# Mutational analysis of a minibinder against an integrase arm-type DNA-binding domain-containing protein

A binder at this site had to cover aromatic and aliphatic side chains presented by several helices while accommodating the acidic and basic residues around them. The target was an integrase arm-type DNA-binding domain-containing protein from Enterobacteriaceae. None of the binders was made or assayed; all structures and outcomes were computed.

Target sequence: MAKIAKKLTDTEIKSTKPAEKEVNLFDGDGLLLRIAPLAKGGKKNWYFRYAVPVTKKRTKVSLGTYPHLTLAKARALRDEYLSLLTNGIDPQVHNNQKANALKDATEHTFQAVAKKWLDEKVKTSGISQDHANDIWRSLERNIFSTLGDTPIKEIRPKMLKQHLEPIEKRGVLETLRRIYETTITQSGWR

Starting binder sequence: DDDDDDERERRRARKYLRTFIFVVDFYIEYGVDDNGPGEDWDEEEREDLAELIKRVKRLKRRIARA

The 66-residue binder comprised two helices joined by a loop. Residues numbered above 100 belong to the target, and all others named here to the binder. Each candidate was made from, and compared with, the best design up to that point, termed the template.

1. F22L+V24E+F26M+L59F ranked lower than the starting design. In helix 1, Phe22 had lain against target Trp117, Leu118, Ile135 and Leu139; leucine kept only Trp117 and reached Trp189. Met26 lost Ile152, and Glu24 gave up valine's marginal contact with Leu164. The binder shifted, and position 59 in helix 2 moved from Glu168 to Tyr180. Poorer filling of the hydrophobic surface may have contributed, although no mutation was isolated. The template was unchanged.

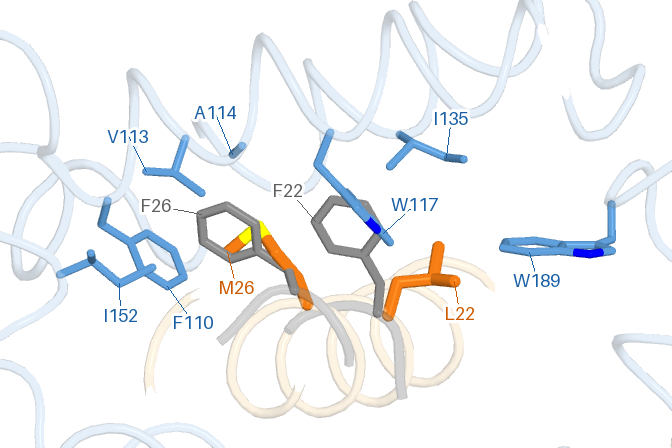
F26M and F22L are shown with target Phe110, Trp117, Ile135, Ile152 and Trp189, with old side chains in gray, new ones in orange and target residues in blue. In every panel, a dashed line is a polar contact in that particular model; the text goes by what most predictions agree on, which may be fewer bonds.

2. E9H+D25E+F26L+P37L outperformed the template in silico. In helix 1, Glu9 had formed a salt bridge with target Arg177, whereas histidine hydrogen-bonded to Glu174 and Glu181 and rested against Arg177 and Arg178. Its ability to donate and accept hydrogen bonds plausibly suited this patch of mixed charge. Leu26 retained Phe110, Val113, Ala114 and Trp117 but lost Ile152. Two previously unengaged positions reached the target: Glu25 grazed Trp117, and Leu37 in the loop met Lys153. All four mutations were carried forward, their separate contributions unresolved.

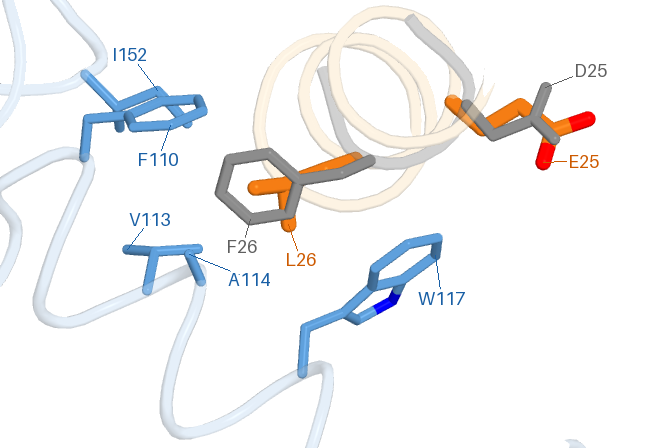
F26L and D25E are shown with target Phe110, Val113, Ala114, Trp117 and Ile152.

3. G31A left predicted binding essentially unchanged. Neither residue at this helix 1 position made a persistent target contact. Alanine generally stabilizes helices relative to glycine, but no benefit emerged, and the mutation was not kept.

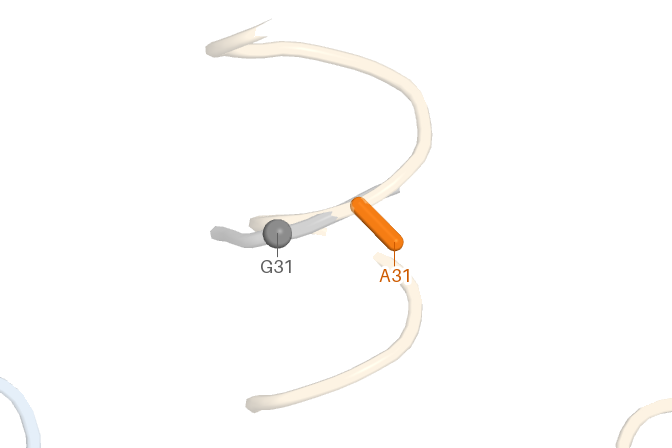
G31A is shown, with no target residue near enough to draw.

4. R12I ranked about level with the template. Arg12 in helix 1 had formed a salt bridge with target Glu174, and isoleucine still touched that residue without pairing with its charge. The ion pair therefore appeared dispensable. The template retained arginine.

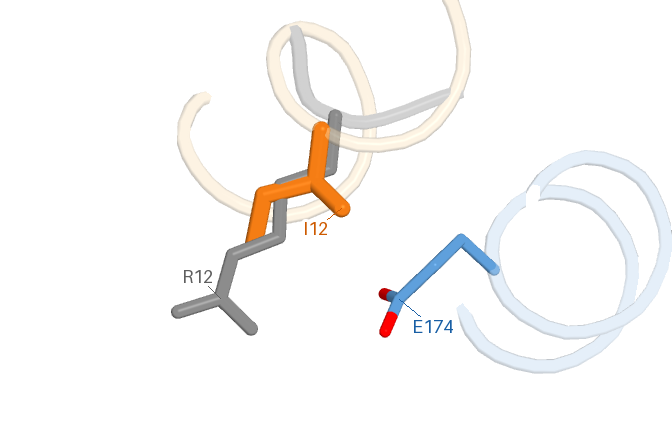
R12I is shown beside target Glu174.

5. L17Y was predicted to improve binding. Leu17 in helix 1 had rested on target Gly171; tyrosine preserved that contact and added a hydrogen bond to the glycine backbone. Glycine leaves its main chain accessible, which probably suited a long side chain ending in a hydroxyl. Binder Ala13 also reached Gly171, while the salt bridge from Glu29 to target Lys121 disappeared. This candidate became the template.

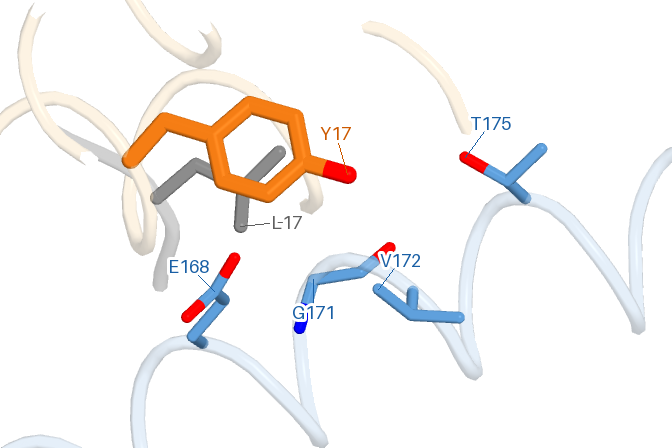
L17Y is shown with target Glu168, Gly171, Val172 and Thr175.

6. L26M+Y27Q+G31I+W41M came out behind in the prediction. Tyr27 in helix 1 had hydrogen-bonded to the backbone of target Ile155. Glutamine stayed against Ile155 and Leu160 and reached Ile152, but lacked that bond. Met26 and loop residue Met41 kept their predecessors' partners, and Ile31 remained off the interface. The missing hydrogen bond, along with lost packing by binder Val23 and Leu37, offered a possible explanation. The set was discarded.

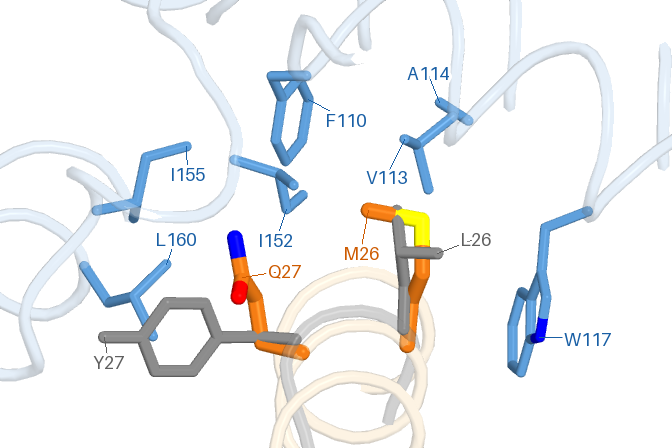
L26M and Y27Q are shown with target Phe110, Trp117, Ile152, Ile155 and Leu160.

7. With D6Y+A13V+Y16P+Y30G, all in helix 1, the ranking was about the same. Tyr6 replaced a salt bridge to target Arg178 with a hydrogen bond, and Val13 met Glu174, Thr175 and Arg178 instead of Gly171. Pro16 lost Glu174, and Gly30 only skimmed Val113 and Ile152, which tyrosine had covered. Proline and glycine usually destabilize helices, so gains and losses may have cancelled. None was adopted.

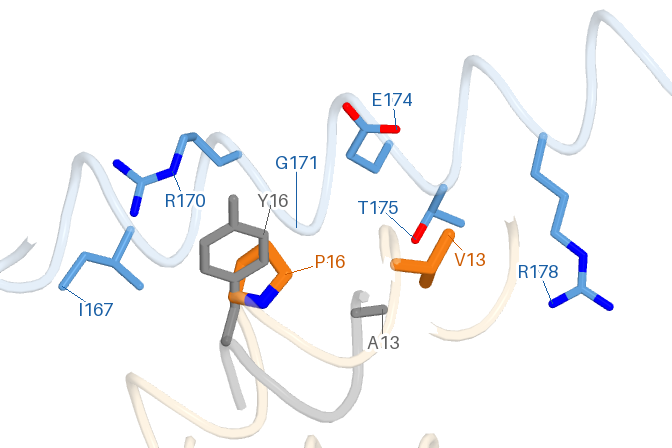
Y16P and A13V are shown with target Ile167, Arg170, Gly171, Glu174, Thr175 and Arg178.

8. For K15N+F22Q+L26F+E29L, predicted binding was weaker. Along helix 1, Gln22 retained target Trp117 and Ile135 but lost Leu118 and Leu139. Asn15 gave up lysine's contact with Asp134, Leu29 drew away from Trp117, and Phe26 had the same partners as leucine. Placing a polar amide among the hydrophobic neighbours of position 22 was a likely, though unisolated, cost. The template stood.

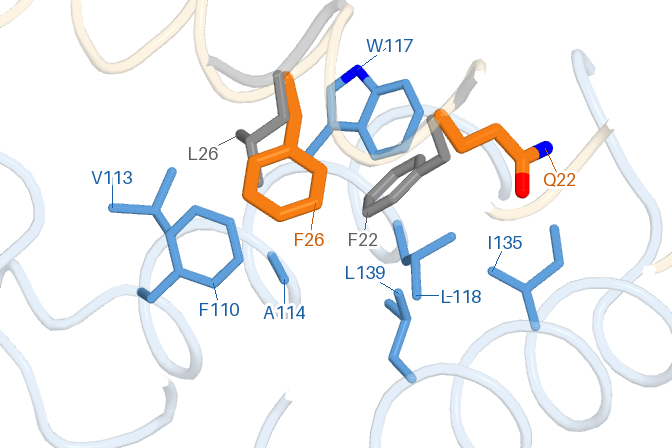
L26F and F22Q are shown with target Phe110, Trp117, Leu118, Ile135 and Leu139.

9. D6S+F22L+L26R+E29D ranked far lower and was dropped. The binder could not be placed reliably, so its new contacts were unknown. In the template, Asp6 had paired with target Arg178, while Phe22, Leu26 and Glu29 had gathered around Trp117. Arginine at position 26 would have brought a charge toward nonpolar Phe110, Val113 and Ala114, one plausible cause among these helix 1 changes.

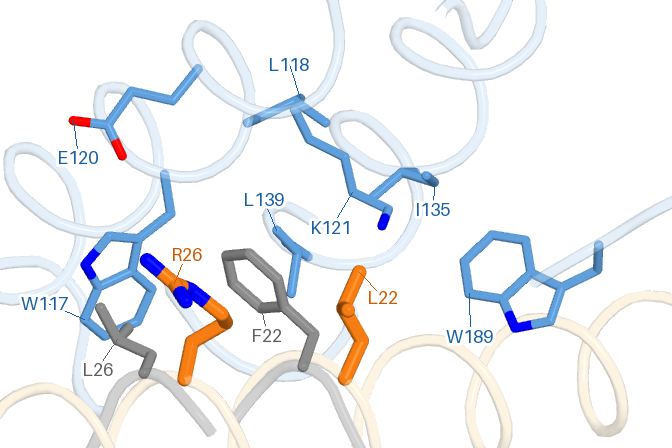
F22L and L26R are shown with target Trp117, Leu118, Glu120, Lys121, Ile135, Leu139 and Trp189.

10. Y16A+E29K+W41L+L49V performed comparably to the template in silico. Tyr16 in helix 1 had covered target Ile167, Arg170, Gly171 and Glu174, whereas alanine merely brushed Ile167 and Gly171. Lys29 still lay against Trp117 despite the charge reversal. Leu41 in the loop and Val49 in helix 2 both maintained contact with Pro157, suggesting that smaller nonpolar groups sufficed there. The mutations were not retained.

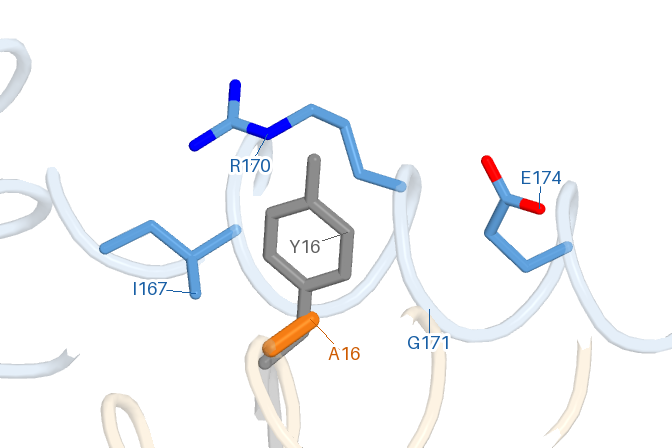
Y16A is shown with target Ile167, Arg170, Gly171 and Glu174.

11. W41M alone made no appreciable difference to the prediction and was not kept. Methionine took over tryptophan's contact with target Pro157, so this loop position apparently did not require an aromatic ring. The decline of candidate 6 thus probably arose from its other mutations or from their combination.

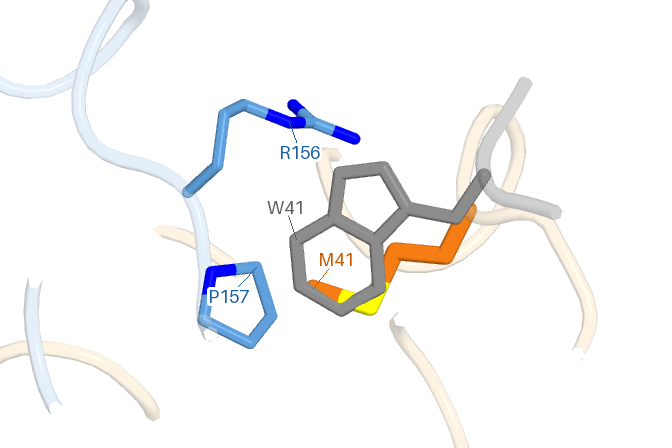
W41M is shown with target Arg156 and Pro157.

12. E7Q came out roughly even with the template, which was retained. Neither glutamate nor glutamine at this helix 1 position engaged the target steadily, consistent with the charge mattering little. A new hydrogen bond from binder Tyr17 to target Thr175 brought no evident advantage.

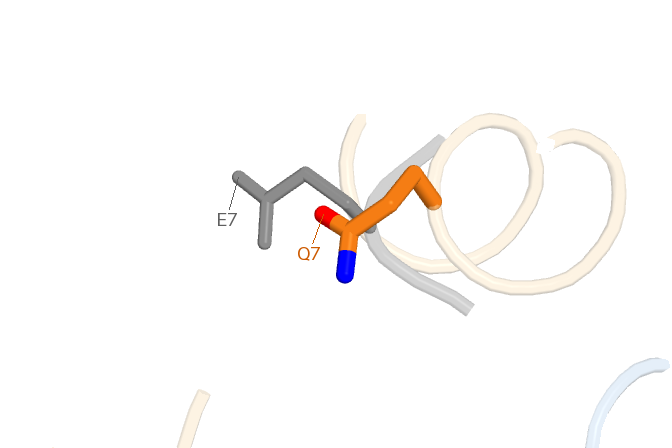
E7Q is shown, with no target residue within drawing distance.

13. H9Q+Y17E+F20H+E29L was predicted to impair binding severely. In helix 1, Gln9 and Glu17 lost steady contact with the target, removing the hydrogen bonds to Glu174, Glu181 and the Gly171 backbone. His20 kept Leu164 but lost Glu168, while Leu29 remained on Trp117. Binder Asp6 also lost its salt bridge to Arg178, suggesting that the early part of the helix had loosened. Repulsion between Glu17 and nearby target glutamates may have contributed. The candidate was rejected.

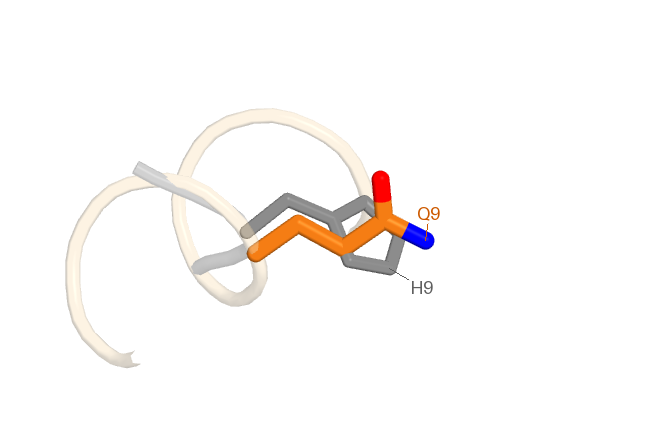
H9Q is shown with the old binder superimposed on the new pose and no target residue near enough to draw.

14. V24E+E45K+L49F+L52T underperformed by a wide margin in silico and was set aside. No dependable binding geometry emerged, leaving only the old contacts as a guide. In helix 2, Glu45 had formed a salt bridge with target Arg156, Leu49 had touched Pro157, and Leu52 had lain against Leu160 and Lys161. Lysine could have repelled Arg156, while phenylalanine and threonine could have disturbed the packing. V24E, also present in candidate 1, introduced a charge at a helix 1 position near Leu164.

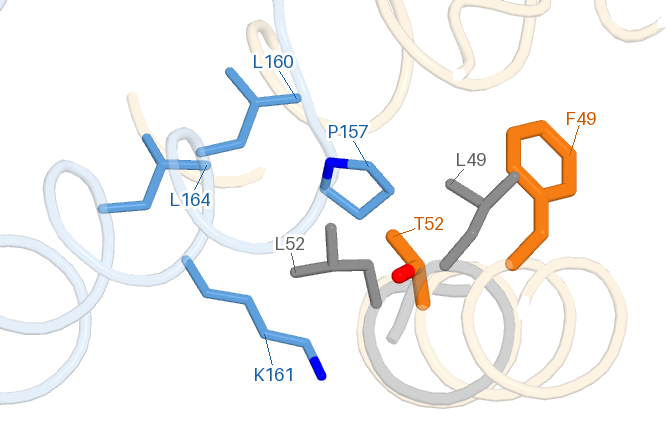
L52T and L49F are shown with target Pro157, Leu160, Lys161 and Leu164.

15. R12I, now on the template containing Tyr17, left the ranking about the same. Isoleucine contacted target Glu174 as arginine had. Binder His9 and Ala13 gained packing against that glutamate, while Tyr16 lost it. As in candidate 4, position 12 seemed not to need a positive charge, and the template was unchanged.

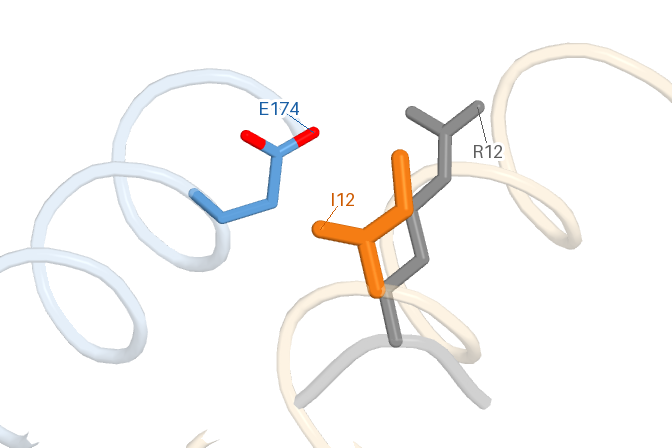
R12I is shown with target Glu174.

The best design overall was candidate 5, which carried E9H+L17Y+D25E+F26L+P37L. It ranked far higher than the starting binder, and its interface was predicted with confidence.

Final binder sequence: DDDDDDERHRRRARKYYRTFIFVVELYIEYGVDDNGLGEDWDEEEREDLAELIKRVKRLKRRIARA

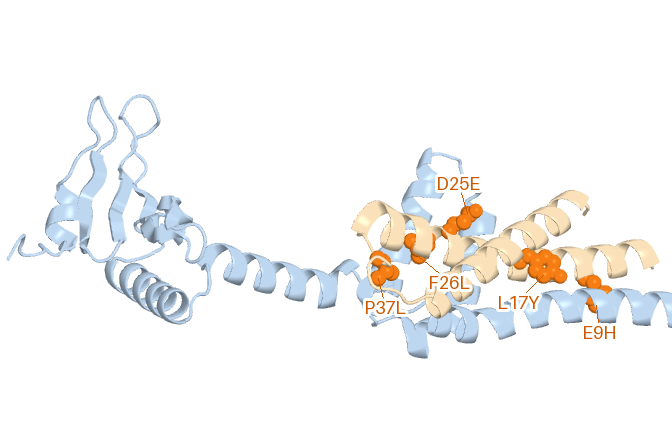
The final complex is shown with the target in pale blue, the binder in pale orange and the side chains that differ from the start as orange spheres.

The predictions favored a hydrophobic face on helix 1, with Phe22 against target Trp117, Leu118, Ile135 and Leu139, Leu26 against Phe110, Val113 and Ala114, and Phe20 and Val23 against Leu164. Around this face they favored rings able to form hydrogen bonds: Tyr17 to the Gly171 backbone, Tyr27 to the Ile155 backbone, and His9 to Glu174 and Glu181. Of these preferences, only Tyr17 was established by a single mutation. Helix 2 supplied aliphatic packing near Pro157 and Leu160, acidic residues at 45 and 48 opposite Arg156 and Lys161, and arginines at 55 and 58 opposite Glu168.

Positions 7, 12, 16, 31 and 41 tolerated substitution. The predictions disfavored combinations that replaced Phe22, put charge at 17, 24 or 26, removed the hydrogen bonds at 9, 17 or 27, or reversed the charge at 45 while altering the neighbouring leucines.